The target is a ketosteroid isomerase-like protein from Pseudomonadota.

Target sequence: MGADMETRLRALEDEAEIQRLAARFSDAVNERDVVAFRSLWADQDAVWEIGEPLPPRSEGRDAIVGMLEGLFVVKHYFMQMTHTGVIDIDGDRATARFAIREHGRGEDTFYDDELVRQPDGWRFRRRSYLYRFLDQGPFPGNTYPVRPR

Starting minibinder sequence: LEEKKKRYEALKERVKNVQTPEEARDLVQEAFKLIKEVVAAGDSPEVKELQTLISDAFLDAIDVYFEKKNQ

Modelled complex:
Amino acid sequence: MGADMETRLRALEDEAEIQRLAARFSDAVNERDVVAFRSLWADQDAVWEIGEPLPPRSEGRDAIVGMLEGLFVVKHYFMQMTHTGVIDIDGDRATARFAIREHGRGEDTFYDDELVRQPDGWRFRRRSYLYRFLDQGPFPGNTYPVRPR
Amino acid sequence: LEEKKKRYEALKERVKNVQTPEEARDLVQEAFKLIKEVVAAGDSPEVKELQTLISDAFLDAIDVYFEKKNQ
Repeated sequence: MGADMETRLRALEDEAEIQRLAARFSDAVNERDVVAFRSLWADQDAVWEIGEPLPPRSEGRDAIVGMLEGLFVVKHYFMQMTHTGVIDIDGDRATARFAIREHGRGEDTFYDDELVRQPDGWRFRRRSYLYRFLDQGPFPGNTYPVRPR
Repeated sequence: LEEKKKRYEALKERVKNVQTPEEARDLVQEAFKLIKEVVAAGDSPEVKELQTLISDAFLDAIDVYFEKKNQ
């Protein structure tokens, strides 16, 4: 019971941490918090993949931050909502899939993720962004600042 | 900055003449690379204006990509 209970508690803690990591990703993107965004990625071998026609692969945390900064230039409004993910944990590695809704370009997408446990917590090793729906029109309506720039 | 303006003008013209989704994809990626280079050049009014122009070409190329992909 004791060792079995500890194993079950760790599994729950790991799932909760991975769900929070995905939520922190959307929060960092929505707030344009590049420092927080960078911190979500593995120290080594991090890869961000985005579907065509965008550049398909950013390798390493610096390239990943550069990709994000470029995306901010092309979008003056952007809001990402991450839904609860389907998570599979295997020791110090995990895979996940998160359904994503984005407002500002009208996208329904998925992230397929690979995660690794580092000494200071779980991190994204690979995030692959897959389109399901794209609205190509201009963003209708009005935007309001949530936080001054 | 003058070299980046020339690259923008060439890119804008190429987007008008795209025939395939692969050509549009390549132009999207070229525009994105150019945006990152212009962002690194600073935030003067001239740089900001060029960012806007390249962003418009980038979005046009994306629209063309999906238009051609759906044909």

All structures and outcomes described here were computed rather than measured, with effects on binding inferred from models of the complex.

The first trial changed Leu59 to Ile, in the binder's third helix, and the modelled interaction stayed about the same. Leucine had only grazed the target's Val74, and isoleucine made similarly faint contact with Val74 and Arg105. Exchanging hydrophobic isomers at the edge of the interface apparently mattered little, and leucine was kept.

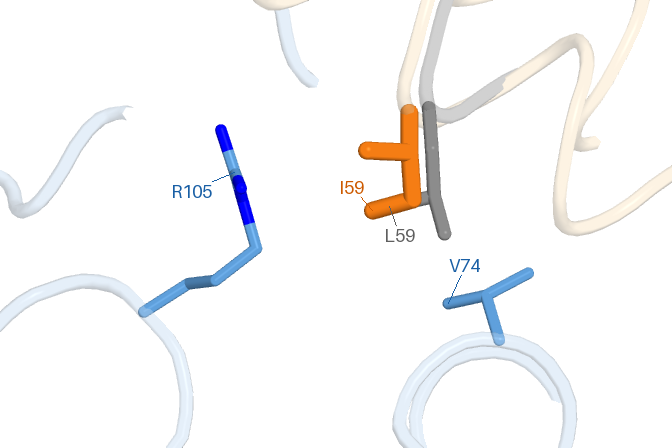
Leu59 to Ile near the target's Val74 and Arg105, with the old side chain in gray, the new one in orange and target residues in blue. Dashes in these pictures mark polar contacts in a single prediction; the text counts only contacts that most of the models share.

Changing the binder's Ser55 to Trp, one turn earlier in that helix, made the modelled interaction much weaker. The small serine had rested against the target's Val74, whereas the variant could not be placed on the target with confidence. There was probably too little room for an indole ring.

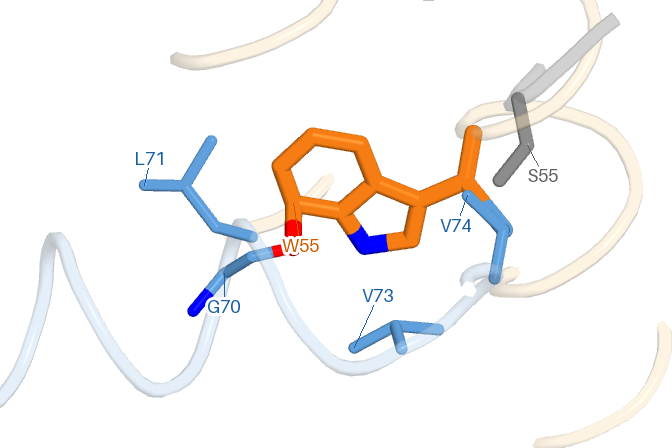
Ser55 to Trp beside the target's Gly70, Leu71, Val73 and Val74.

The next trial paired Phe32 to His, in the binder's second helix, with Ser55 to Phe. The modelled interaction weakened sharply, and no reliable binding arrangement emerged. Phe32 had lain on a largely nonpolar patch formed by the target's Pro55, Met67, Gly70 and Leu71. A polar ring there or added bulk at binder position 55 could each have been responsible.

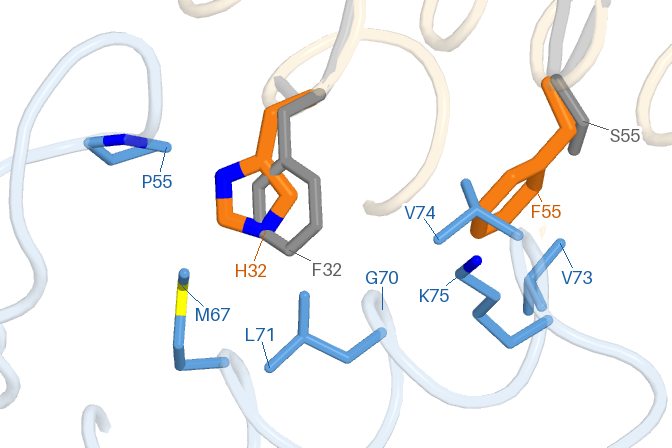
Phe32 to His and Ser55 to Phe, laid onto the earlier design's pose, with the target's Pro55, Met67, Gly70, Leu71, Val73 and Val74.

With Arg25 to Lys and Phe32 to His, both in the second helix, the modelled interaction was weaker. Arg25 had lain against the target's Glu52 and Pro53, forming a salt bridge with the glutamate. The variant's placement was too uncertain to show whether lysine kept that bridge. Because lysine preserves the charge, histidine on the nonpolar patch seemed the likelier cause, although it was never tested alone.

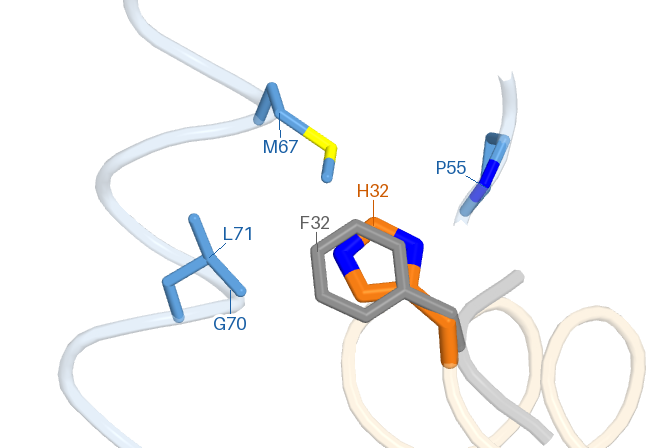
Phe32 to His with the target's Pro55, Met67, Gly70 and Leu71.

Lys36 to Gln, in the second helix, together with Phe66 to Tyr, in the third, strengthened the modelled interaction. Lysine had merely brushed the target's Gly66 and Gly70, while glutamine formed a hydrogen bond to the backbone of Gly66. Tyrosine retained phenylalanine's contacts with the target's Pro53 and Leu134. A neutral amide suits an accessible backbone, but the gain could not be assigned to either replacement. Both were carried forward in the best design so far.

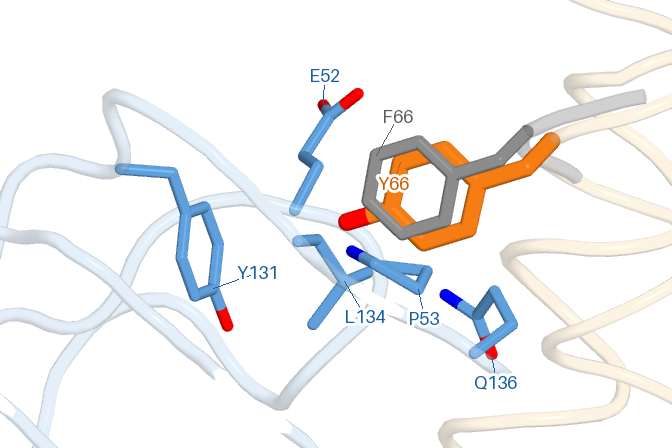
Phe66 to Tyr among the target's Glu52, Pro53, Tyr131, Leu134 and Gln136.

A much weaker modelled interaction followed from Phe32 to Thr combined with Leu59 to Tyr. The binder no longer had a dependable position on the target. Short, polar threonine would cover little of the patch that Phe32 had occupied, and tyrosine might have crowded the target's Val74 and Arg105, which leucine had just reached. The two effects could not be separated.

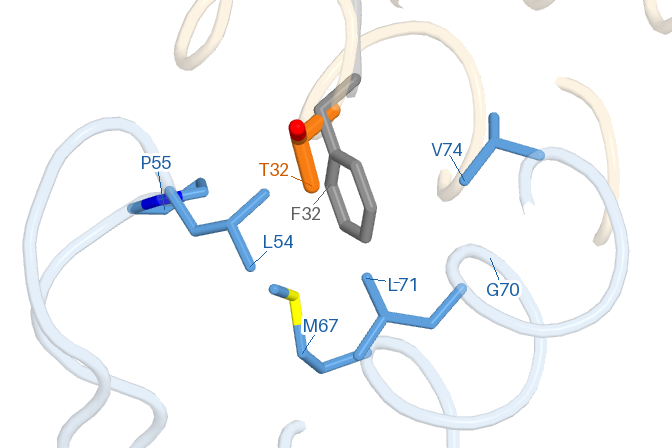
Phe32 to Thr with the target's Leu54, Pro55, Met67, Gly70, Leu71 and Val74.

When Ser55 to Phe was combined with Tyr66 to Phe in the third helix, the modelled interaction became far weaker. The former contacts, serine with the target's Val74 and tyrosine with Pro53 and Leu134, could not be assessed because the complex was poorly defined. The starting binder had accommodated Phe66, so suspicion fell on the ring at position 55, in keeping with the tryptophan result.

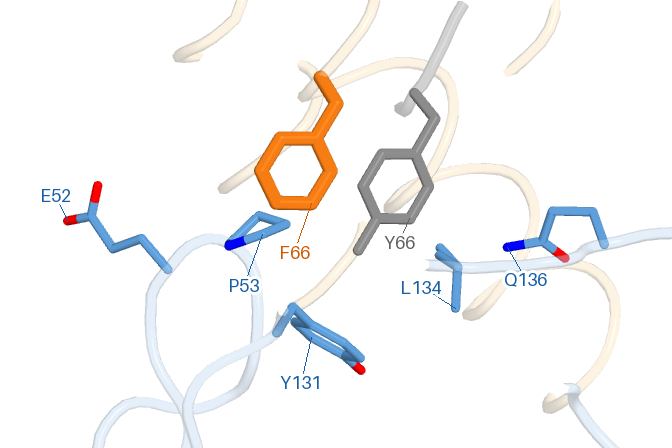
Tyr66 to Phe with the target's Glu52, Pro53, Tyr131, Leu134 and Gln136.

Ala41 to Leu, in the binder's second helix, left the modelled interaction essentially unchanged. Neither residue made lasting contact with the target, so the extra hydrophobic surface presumably found no partner. Alanine stayed.

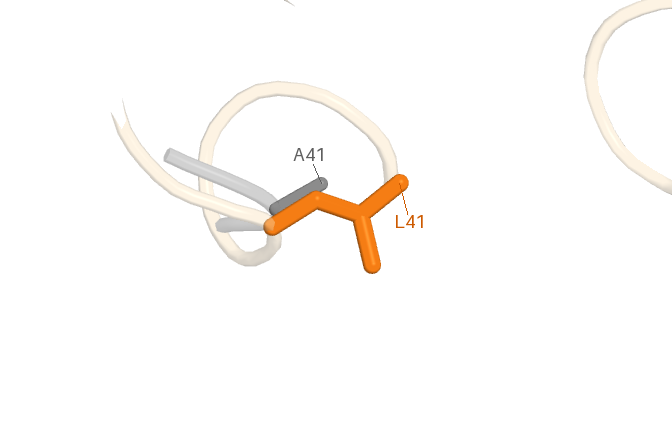
Ala41 to Leu, with no target residue close enough to be drawn.

Val18 to Ala, in a binder loop, made little difference to the modelled interaction. Both side chains lay away from the interface. Elsewhere, a salt bridge between the binder's Asp63 and the target's Arg105 disappeared, suggesting that this pairing contributed little. The replacement was not adopted.

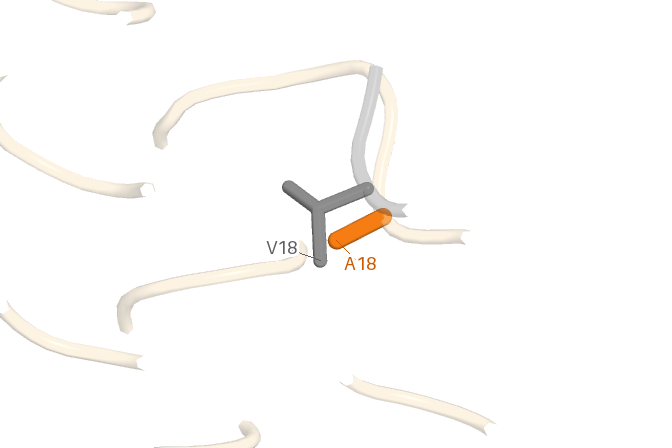
Val18 to Ala, with no target residue near enough to appear.

The modelled interaction weakened greatly on changing Ile35 to Trp in the second helix. Isoleucine had made hydrophobic contact with the target's Val73, but with tryptophan no convincing complex was obtained. The broad, rigid ring probably could not fit where the binder's helix met the target's.

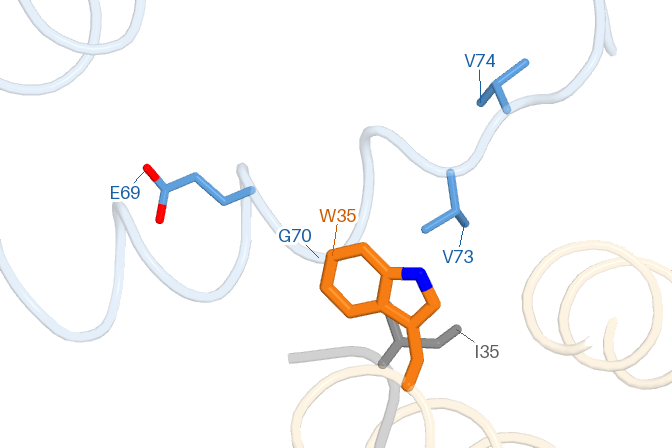
Ile35 to Trp beside the target's Glu69, Gly70, Val73 and Val74.

Replacing Tyr65 with Arg in the third helix gave a weaker modelled interaction. Tyrosine had lain against the target's Glu52 and Pro53. Arginine kept only the proline contact and formed no salt bridge, despite the nearby acid. The binder's Phe32 gained contact with the target's Leu54, but Val28 lost it, while Ser55 parted from Val74 and Tyr66 from Pro53. The aromatic ring may have helped to seat the whole binder.

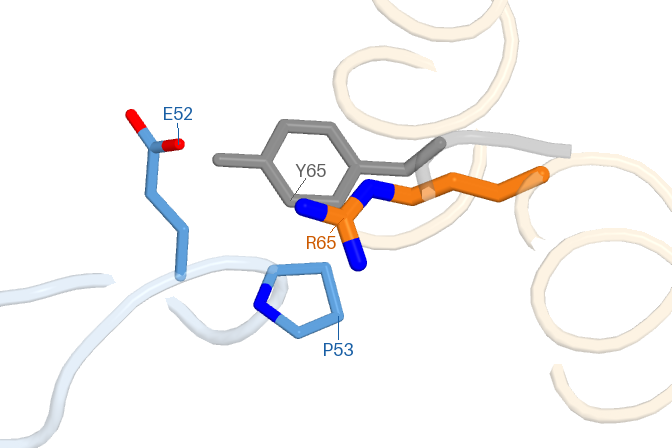
Tyr65 to Arg with the target's Glu52 and Pro53.

Ser55 to Ala and Leu59 to Asn, made together in the third helix, produced a stronger modelled interaction. Alanine sat against the target's Val74 as serine had, and asparagine touched Val74 lightly while giving up leucine's faint contact with Arg105. Alanine favors a helix and offers valine a small nonpolar partner, and asparagine may better suit a partly exposed edge. The contacts did not reveal which mattered, and both entered the best design so far.

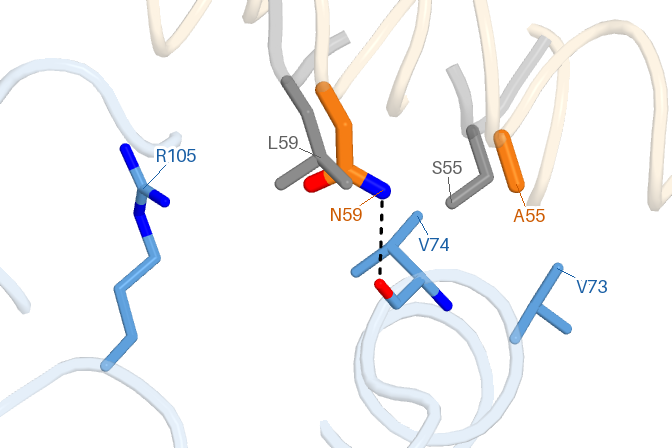
Ser55 to Ala and Leu59 to Asn near the target's Val73, Val74 and Arg105.

After Val28 to Ala, in the second helix, the modelled interaction was about as strong as before. Valine had met the target's Pro53 and Leu54, whereas alanine only skimmed Pro53. The binder's Phe32 picked up contact with Leu54, perhaps compensating for the loss. Valine was retained.

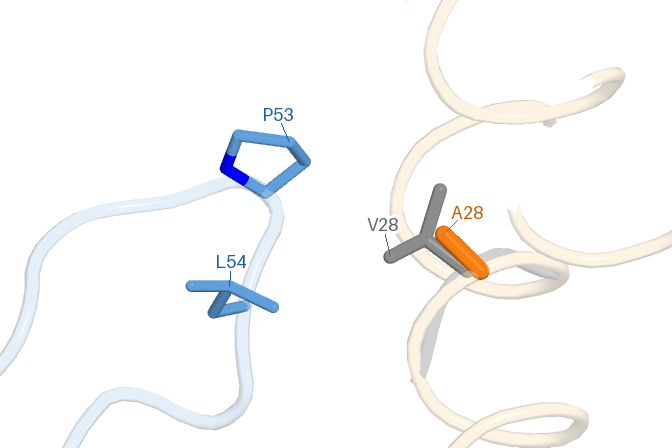
Val28 to Ala with the target's Pro53 and Leu54.

Combining Phe32 to Trp with Ile35 to Arg weakened the modelled interaction severely. Tryptophan kept the target's Pro55, Met67 and Gly70 but exchanged Leu71 for Gly66, and arginine met Gly70 instead of Val73. The binder's Gln36 lost its backbone hydrogen bond, although Tyr65 gained packing and a hydrogen bond with the target's Glu52. The lost contacts with leucine and valine suggested a poorer hydrophobic fit, for which either replacement could have been responsible.

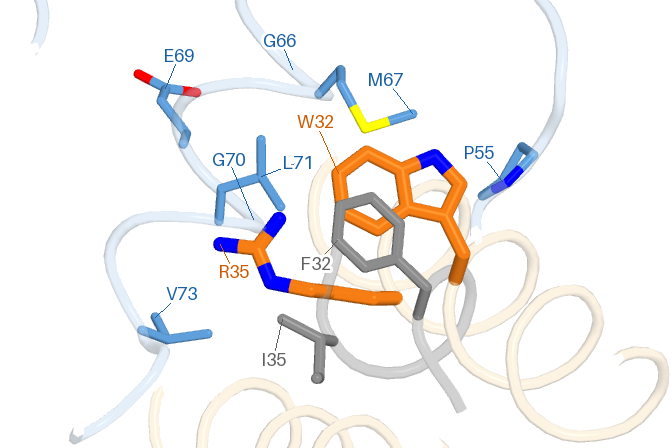
Phe32 to Trp and Ile35 to Arg with the target's Pro55, Gly66, Met67, Gly70, Leu71 and Val73.

Phe32 to Met, made alone, strengthened the modelled interaction. Methionine preserved the contacts with the target's Pro55, Met67, Gly70 and Leu71 and also reached Val74. The binder's Ile35 now met Gly70, and Gln36 rested against Gly66 in place of its hydrogen bond. A flexible nonpolar chain probably followed this surface more closely than a rigid ring. The variant became the best design so far.

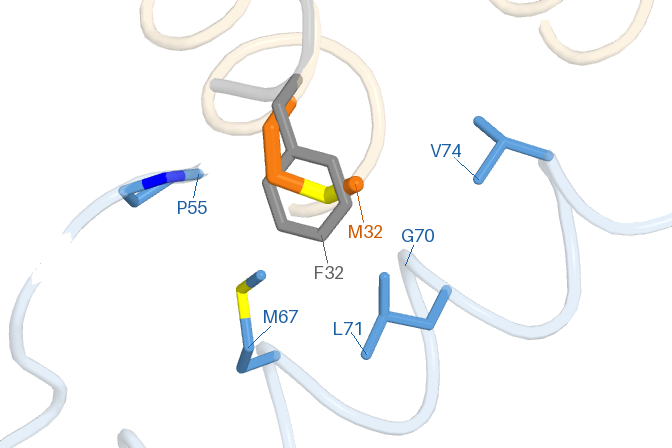
Phe32 to Met among the target's Pro55, Met67, Gly70, Leu71 and Val74.

With Gln36 to His, the modelled interaction was far weaker. Histidine formed a hydrogen bond to the backbone of the target's Gly66, where glutamine had simply made contact, and the binder's Tyr65 gained contact with Glu52. However, the binder's Met32, Ile35 and Gln51 lost touch with Val74, Gly70 and Val73, respectively. The ring may have shifted the binder along the target helix, costing more in packing than the hydrogen bond returned.

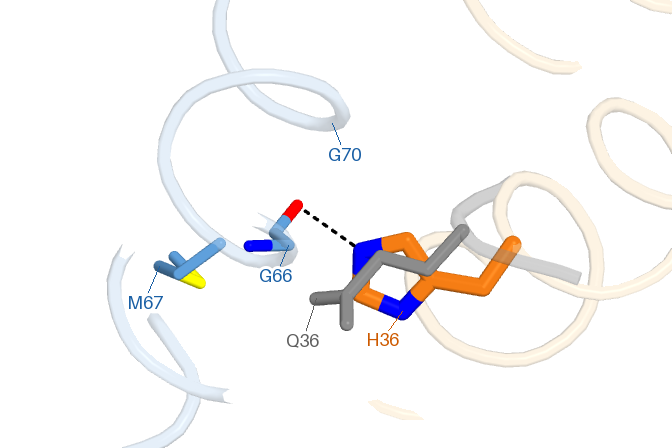
Gln36 to His beside the target's Gly66, Met67 and Gly70.

Gln29 to Arg, in the second helix, had no appreciable effect on the modelled interaction. Both residues formed hydrogen bonds to the backbone of the target's Pro53 and Leu54 and lay against Leu54 and Pro55. Arginine also reached Pro56, without evident benefit. Either long hydrogen-bond donor seemed to suit this loop, and glutamine remained.

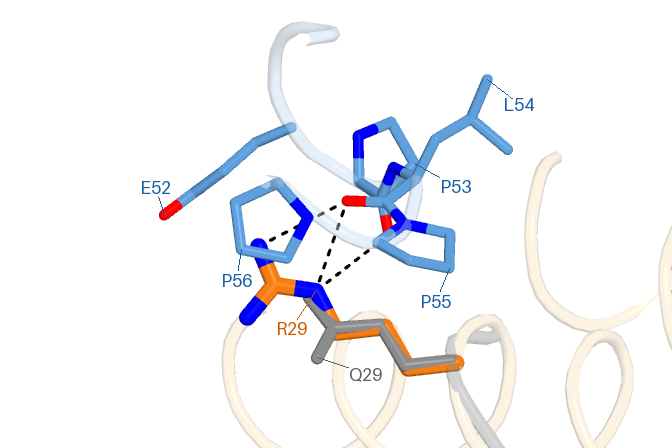
Gln29 to Arg along the target's Glu52, Pro53, Leu54, Pro55 and Pro56.

Val28 to Ala, joined by Phe58 to Leu in the third helix, left the modelled interaction much weaker. Phe58 had spanned the target's Leu54 and Val74, but leucine reached only Val74, and alanine kept Pro53 while also losing Leu54. The binder's Gln29 lost its hydrogen bond to Pro53, and Met32 its contact with Val74. Ala28 had been tolerated alone, which pointed toward position 58. That trial still had Phe32 to cover Leu54, however, so the combined loss of bulk may have mattered here.

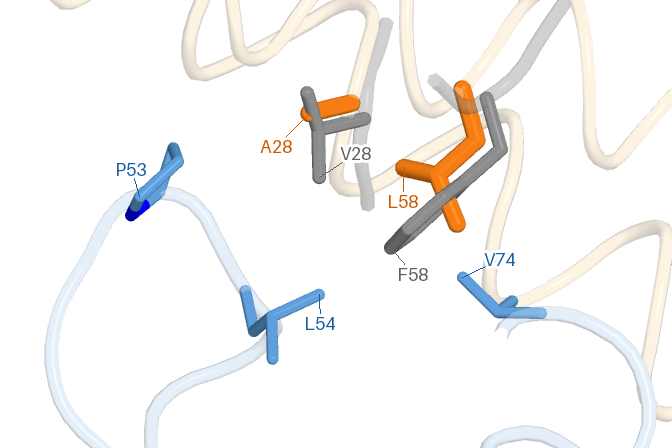
Phe58 to Leu and Val28 to Ala with the target's Pro53, Leu54 and Val74.

The best design overall carried Phe32 to Met, Lys36 to Gln, Ser55 to Ala, Leu59 to Asn and Phe66 to Tyr. Its modelled interaction was far stronger than that of the starting binder, and its interface was predicted with confidence. In this complex, Asn59 formed a hydrogen bond to the backbone of the target's Val74, Ala55 also met Val73, and Tyr66 also reached Gln136.

Final sequence: LEEKKKRYEALKERVKNVQTPEEARDLVQEAMKLIQEVVAAGDSPEVKELQTLIADAFNDAIDVYYEKKNQ

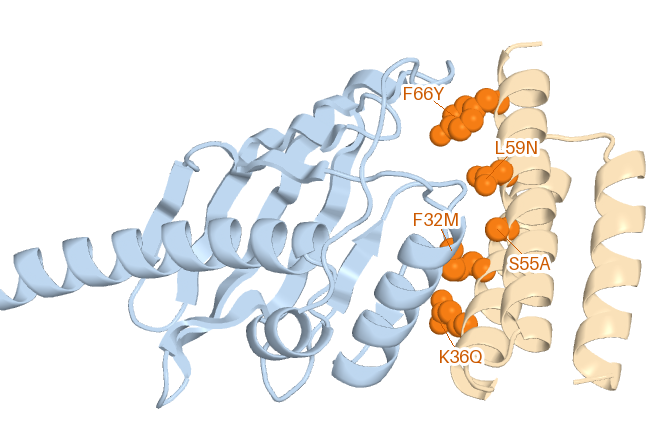
The whole final complex, with the target in pale blue, the binder in pale orange and side chains that differ from the start as orange spheres.

Taken together, the predictions favored a binder that closely covered the target's loop from Glu52 to Pro55 and its helix from Gly66 to Val74. At the center, they preferred flexible, nonpolar methionine at binder position 32, supported by isoleucine at 35, a small residue such as alanine at 55, and phenylalanine at 58 spanning the target's Leu54 and Val74. The binder's Val28, Ile62, Tyr65 and Tyr66 gathered around the target's Pro53, with tyrosine preferred over arginine at 65. Polar residues completed the rim: Arg25 paired with the target's Glu52, glutamine or arginine at 29 bonded to the loop backbone, and Gln36, Gln51 and Asn59 lay along the target helix.

The predictions disfavored large rings at binder positions 35 and 55 and histidine at 36. On the less certain evidence of paired replacements, they also disfavored histidine, threonine or tryptophan at 32, arginine at 35, and shrinking 28 and 58 together. Replacements away from the interface offered no predicted gain, and an added hydrogen bond did not make up for lost nonpolar packing.